# Fitting a helical minibinder to the helix ends of an XRE family regulator

This site poses a mixed chemical problem. Where the target's helices end, backbone groups lie exposed beside charged side chains and a small hydrophobic patch, so a binder has to cover nonpolar surface without leaving polar groups stranded. The target is a DNA-binding XRE family transcriptional regulator from Bacteroidota, possibly a single domain of it, and the binder has 74 residues. Every structure and outcome here comes from computer prediction, with nothing measured in an assay.

Target sequence: MNEKAQIELYVIEKVKEMRTERGFTQASLAEALGYSEGFIGHIENPKRRDKYNIKHLNEIAKLFGCSIRDFFPEKPI

Starting binder: SLKFSEREKRRIERAAYRQYLSVLRAARDLERAIKRAAGGRESEEVKELARAIVIAMTNSGWDAFERIKAAINQ

Co-folded model of the target and the binder:
Amino acid sequence: MNEKAQIELYVIEKVKEMRTERGFTQASLAEALGYSEGFIGHIENPKRRDKYNIKHLNEIAKLFGCSIRDFFPEKPI
Amino acid sequence: SLKFSEREKRRIERAAYRQYLSVLRAARDLERAIKRAAGGRESEEVKELARAIVIAMTNSGWDAFERIKAAINQ
Repeated sequence: MNEKAQIELYVIEKVKEMRTERGFTQASLAEALGYSEGFIGHIENPKRRDKYNIKHLNEIAKLFGCSIRDFFPEKPI
Repeated sequence: SLKFSEREKRRIERAAYRQYLSVLRAARDLERAIKRAAGGRESEEVKELARAIVIAMTNSGWDAFERIKAAINQ
């Protein structure tokens, strides 16, 4: 199975919500993190298998000024 | 607490958000200026400096926006 797990989709959607709220496009977030232009877009694309790893989330949390925990649900899903 | 009409709250919030977006743009412009001043040859130290600045400005700008929203909605 190569599909994203429920928890992986949750994290992606939360980051997307926070990204848009903070005025980042997919391209501008990728630039701010030092990634390739398409990096965020590939992860946010439901047809692709790309997902964030822990290092990505830590760097995003630094940029957003939030807790890494803010990307996760309180309980397992 | 501050007392504003709903229309005034919307106006202040929008103005504050526009200013936040301006800070975000300024942070990225500064990052680019630092990289240009380094002559296009980016050491790890230059990359770290640029990233630290973007993080600091973005965080401070967002915090200010959130504090304004909290103040006008009390």

On the binder's first helix, Tyr17 and Tyr20 hydrogen bond to the target backbone from Glu21 to Gly23, Leu24 rests on target Phe24, and Arg32 forms a salt bridge with target Glu31. On its second helix, Ile55, Thr58 and Asn59 meet the target stretch from Lys62 to Gly65, while Trp62 covers target Glu21 and Arg22.

Each candidate is compared with the parent sequence, meaning the best design so far. Replacements are always in the binder.

## 1. Tyr17 to Thr

If the binder takes on Tyr17 to Thr, its engagement with the target will likely be severely impaired. The first-helix tyrosine hydrogen bonds to the backbone of target Glu21 and Gly23, whereas the candidate has no reliable modelled arrangement on the target. Threonine keeps a hydroxyl, but probably holds it too close to the helix to span the gap.

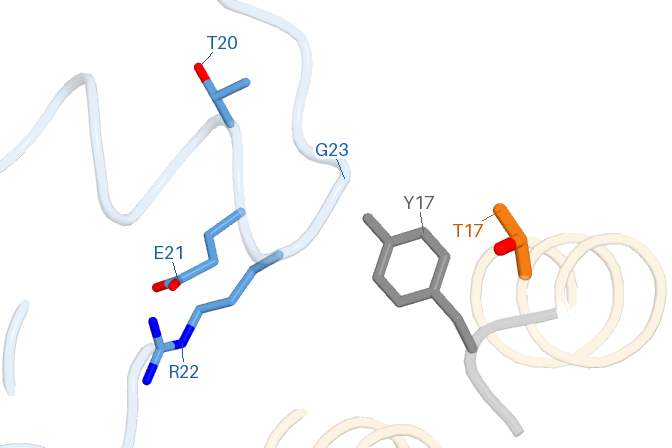
Tyr17 to Thr beside target Glu21 and Gly23, with the old side chain gray, the new one orange and target residues blue. Each close-up shows one of several predicted models, with close polar atoms joined by dashes; the discussion ignores those that don't recur across predictions.

## 2. Tyr17 to Lys

Now, when it comes to Tyr17 to Lys, predicted binding gets worse. Lysine only grazes target Glu21, and both backbone hydrogen bonds disappear. Binder Leu24 gains contact with target Gly23, but binder Thr58 loses target Leu63. A long, flexible donor seems a poor substitute for a hydroxyl positioned by a rigid ring.

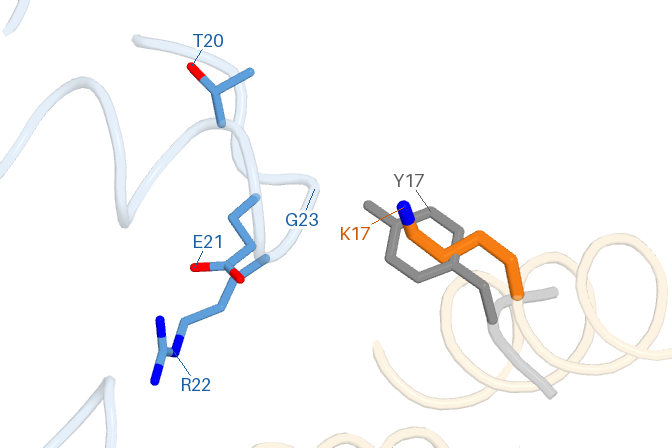
Tyr17 to Lys, shown with target residues Thr20 through Gly23.

## 3. Tyr17 to Arg and Tyr20 to Glu

The predicted effect of Tyr17 to Arg with Tyr20 to Glu is a large drop in engagement, and the model cannot place the binder with confidence. In the parent sequence, Tyr20 both lies against target Arg22 and hydrogen bonds to its backbone. Glutamate complements that arginine's charge, but lacks the ring and cannot normally donate to a carbonyl. With both tyrosines changed, the loss cannot be assigned to either.

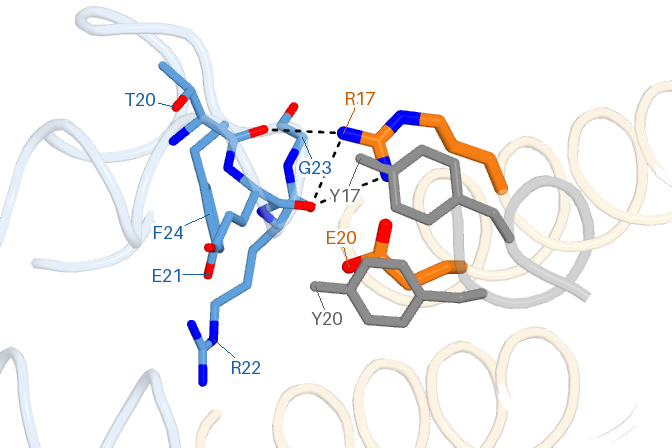
Tyr17 to Arg and Tyr20 to Glu, facing target residues Thr20 through Phe24.

## 4. Thr58 to Phe

Binding after Thr58 to Phe is predicted to be worse than that of the parent sequence. On the second helix, threonine touches target Leu63, while phenylalanine reaches Phe24 as well. Binder Leu24 also picks up target Gly23. The added contacts do not explain the decline, though the ring may be too bulky for the helix to seat comfortably.

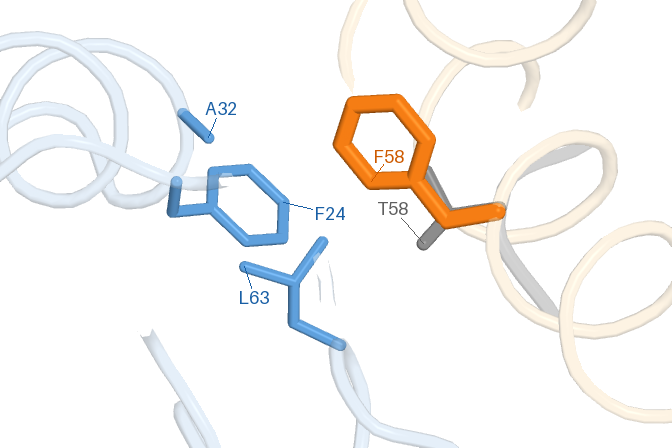
Thr58 to Phe among target Phe24, Ala32 and Leu63.

## 5. Thr58 to Val

With Thr58 to Val, the candidate is expected to bind more strongly than the parent sequence. Valine keeps the contact with target Leu63 and adds Phe24, and binder Leu24 again gains target Gly23. Phenylalanine reaches the same partners, so fit is the likely difference. Valine preserves threonine's shape while exchanging its hydroxyl for a methyl, which suits a nonpolar patch. This candidate becomes the parent sequence.

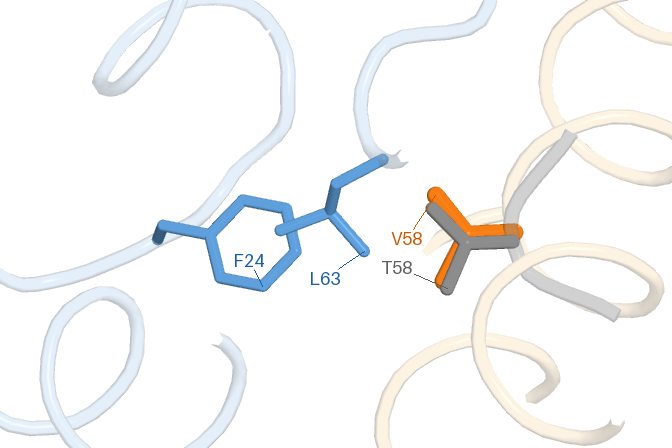
Thr58 to Val next to target Phe24 and Leu63.

## 6. Leu21 to Phe

The complex bearing Leu21 to Phe is likely much looser than that of the parent sequence. This first-helix leucine just brushes target Gly23, and phenylalanine presses against it. The contact alone does not account for the loss. Since glycine has no side chain, the ring meets the loop's backbone directly and may crowd it.

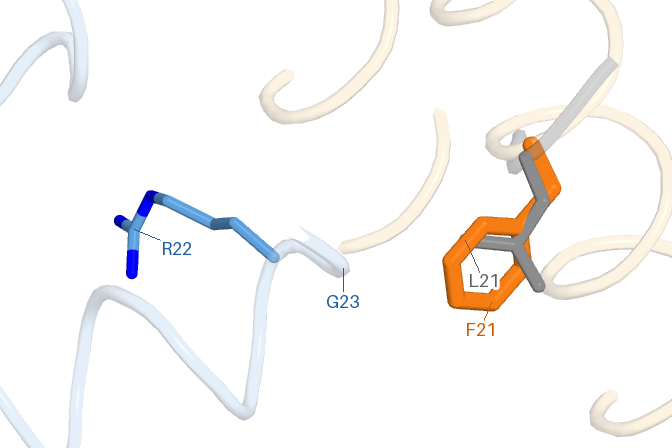
Leu21 to Phe near target Arg22 and Gly23.

## 7. Arg51 to Asn and Val58 to Met

If the binder takes on Arg51 to Asn and Val58 to Met, its engagement will likely be greatly impaired, and no dependable docked structure emerges. Arg51, on the second helix, starts out hydrogen bonded to the backbone of target Ala32, but in the current parent sequence only skims target Glu59. Val58 sits on target Phe24 and Leu63, where a longer methionine could fit badly, although this pair does not isolate the cause.

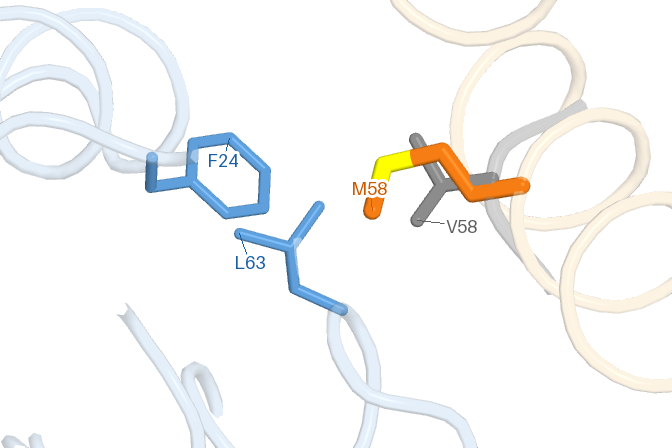
Val58 to Met, shown with target Phe24 and Leu63.

## 8. Glu31 to Gln and Asn59 to Gln

When it comes to Glu31 to Gln together with Asn59 to Gln, predicted binding gets better. Binder Glu31, on the first helix, hardly touches the target's own Glu31, whereas glutamine hydrogen bonds to the backbone of target Glu31 and Ala32. Chemically, an acid near another acid becomes a neutral amide that can donate to carbonyls.

On the second helix, Gln59 keeps asparagine's hydrogen bond to the backbone of target Lys62, and rests against Gly65 instead of bonding to it. Binder Val54 also gains contact with target Ala32. Neither replacement can take the credit alone, and both enter the parent sequence.

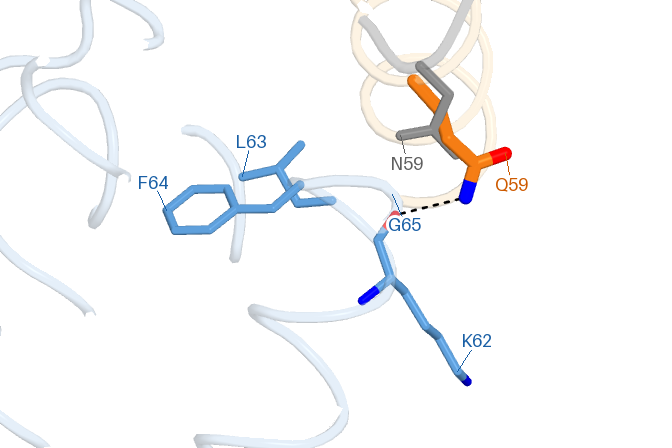
Asn59 to Gln alongside target residues Lys62 through Gly65.

## 9. Lys47 to Arg

The computed effect of Lys47 to Arg leaves engagement comparable to that of the parent sequence. Neither side chain makes lasting contact with the target from this second-helix position, and the positive charge is conserved, so the interface presumably sees little change. Lys47 stays.

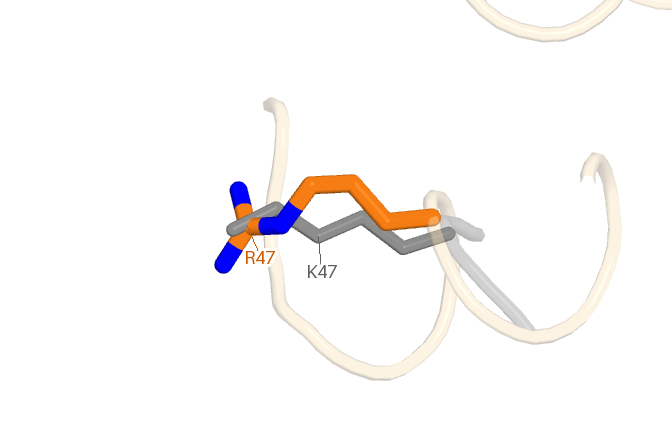
Lys47 to Arg, with no target residue close enough to be drawn.

## 10. Trp62 to Phe

Modelled binding after Trp62 to Phe is worse than that of the parent sequence. Both rings lie on target Glu21 and Arg22, but tryptophan's broader face probably covers the long stems of those side chains better. Elsewhere, binder Arg28 gains target Ser28, while binder Val54 loses target Ala32.

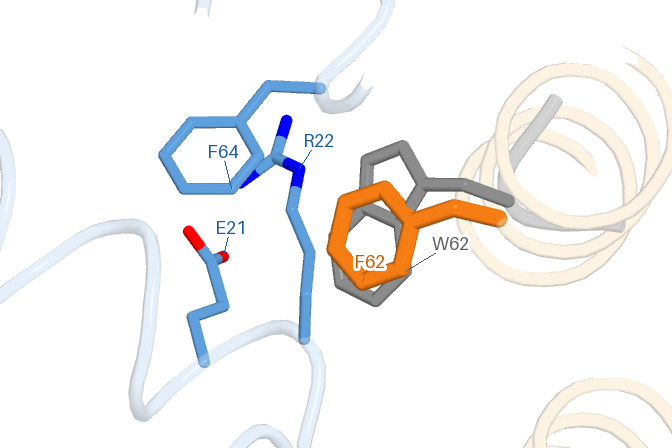
Trp62 to Phe with target Glu21, Arg22 and Phe64.

## 11. Tyr17 to Arg and Val58 to Ala

With Tyr17 to Arg and Val58 to Ala, the candidate is predicted to bind less strongly than the parent sequence. Arginine retains the one backbone hydrogen bond that Tyr17 now makes, to target Glu21. Alanine, however, loses target Phe24 and scarcely reaches Leu63.

Binder Leu24 also leaves target Gly23. In exchange, binder Arg28 and Gln31 settle against target Ser28 and Ala32 respectively, and binder Glu66 no longer sits near the like charge of target Glu21. An underfilled hydrophobic patch is a plausible cause, but the missing tyrosine ring could matter too.

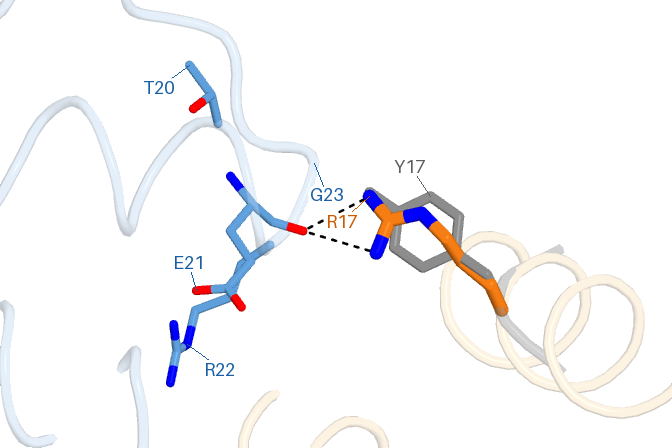
Tyr17 to Arg beside target residues Thr20 through Gly23.

## 12. Arg51 to Leu

The complex bearing Arg51 to Leu is likely about as tight as that of the parent sequence. Arginine here makes only glancing contact with target Ala32 and Leu33, while leucine settles onto Leu33. Binder Gln59 adds packing against target Lys62, and binder Val54 loses target Ala32, so gains and losses may cancel. Arginine seems dispensable in this background, but the replacement is not carried forward.

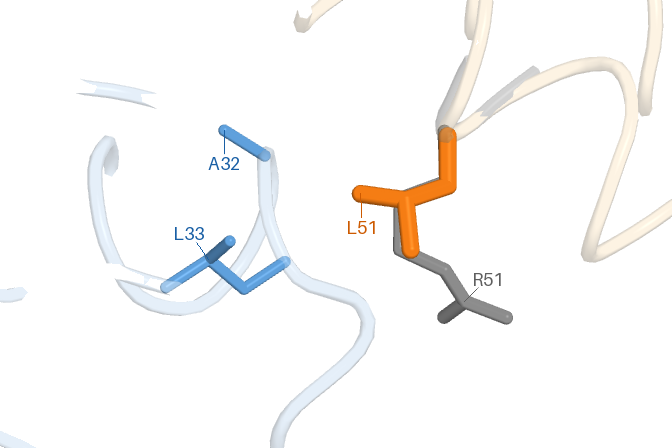
Arg51 to Leu near target Ala32 and Leu33.

## 13. Asp63 to Ser

If the binder takes on Asp63 to Ser, its engagement will likely be preserved. Neither residue has a stable target partner at this second-helix position, which may be why removing the charge matters little. Binder Gln31 adds packing against target Ala32 without a clear benefit, and Asp63 is retained.

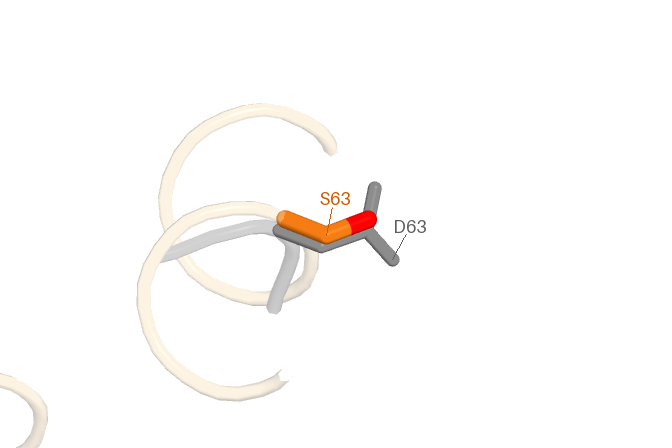
Asp63 to Ser, with no target residue within drawing range.

## 14. Ser43 to Thr

As for Ser43 to Thr, predicted binding stays about where it was. The position lies in a binder loop and has no persistent target contact before or after, so the extra methyl apparently has nothing to contribute. The parent sequence keeps serine.

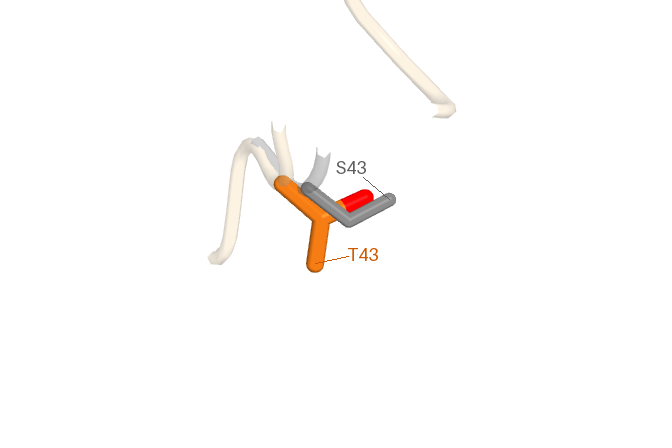
Ser43 to Thr, with no target residue near enough to show.

## 15. Val58 to Tyr

The predicted effect of Val58 to Tyr is sharply reduced engagement. Tyrosine touches target Phe24 and Leu63, as valine does, and extends to Ala32. Binder Gln59 also adds packing against target Lys62. As with phenylalanine, wider contact accompanies a poorer prediction, suggesting that a ring overfills this space. Bringing a hydroxyl into nonpolar surroundings may add to the cost.

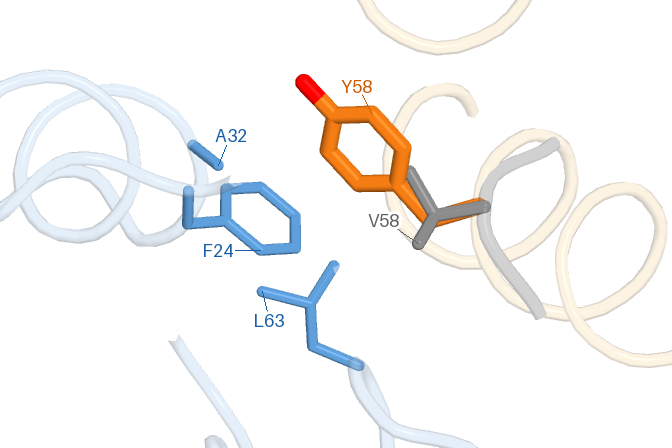
Val58 to Tyr among target Phe24, Ala32 and Leu63.

## 16. Val58 to Ile

Binding after Val58 to Ile is expected to be worse than that of the parent sequence. Both residues are hydrophobic and beta-branched, and both contact target Phe24 and Leu63. However, binder Val54, one helical turn away, loses target Ala32. Even one extra carbon may be enough to shift how the helix sits.

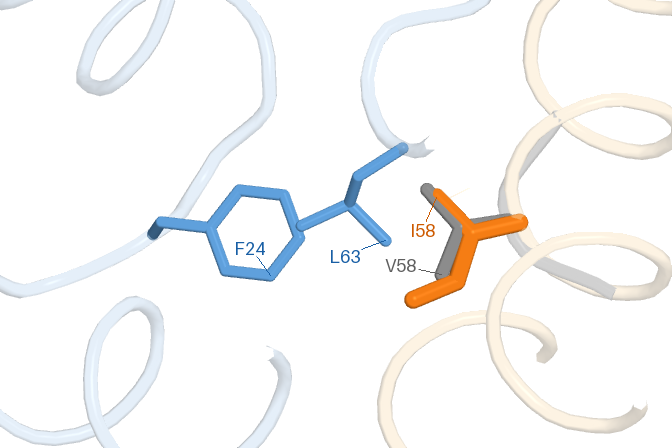
Val58 to Ile against target Phe24 and Leu63.

## What the predictions favor at this site

The best design overall is candidate 8, which carries Glu31 to Gln, Thr58 to Val and Asn59 to Gln. Its modelled interface is confident, and it is predicted to bind far better than the starting binder.

Final binder: SLKFSEREKRRIERAAYRQYLSVLRAARDLQRAIKRAAGGRESEEVKELARAIVIAMVQSGWDAFERIKAAINQ

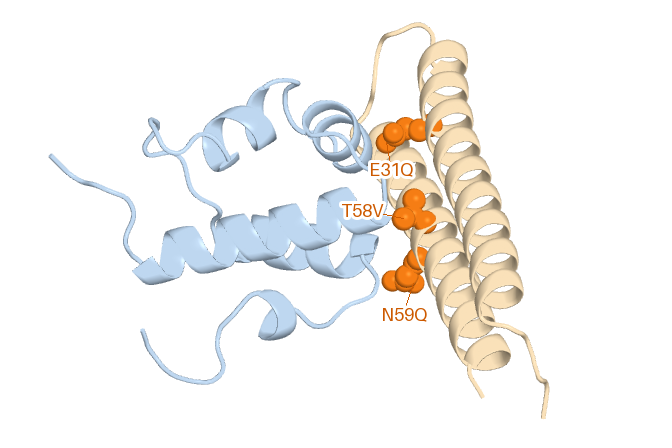
The whole final complex, with the target pale blue, the binder pale orange and the side chains that differ from the start as orange spheres.

On target Phe24 and Leu63, the predictions favor a compact hydrophobic side chain at binder position 58. Valine does better than threonine or isoleucine, and aromatic rings fare poorly. Alanine and methionine also appear in weaker predicted binders, though only alongside other replacements. Binder Leu24, Val54 and Ile55 supply the surrounding packing, and binder Arg32 keeps its salt bridge with target Glu31, but none of these is tested by replacement.

Around target Glu21 to Gly23, the predictions favor keeping the binder's Tyr17, Tyr20 and Trp62, with the tyrosines also hydrogen bonding to the backbone. The evidence is direct for Tyr17 and Trp62, while Tyr20 changes only as part of a pair. At the other helix ends, near target Ala32 and Lys62, the favored combination is binder Gln31 and Gln59, both neutral amides that bond to the backbone.

The replacements tried at binder positions 43, 47, 51 and 63, taken singly, make little predicted difference. What the predictions argue against is giving up the established aromatics, putting a ring at binder position 21 against the target's glycine loop, or going larger than valine at position 58, even when the bigger side chain touches more of the target.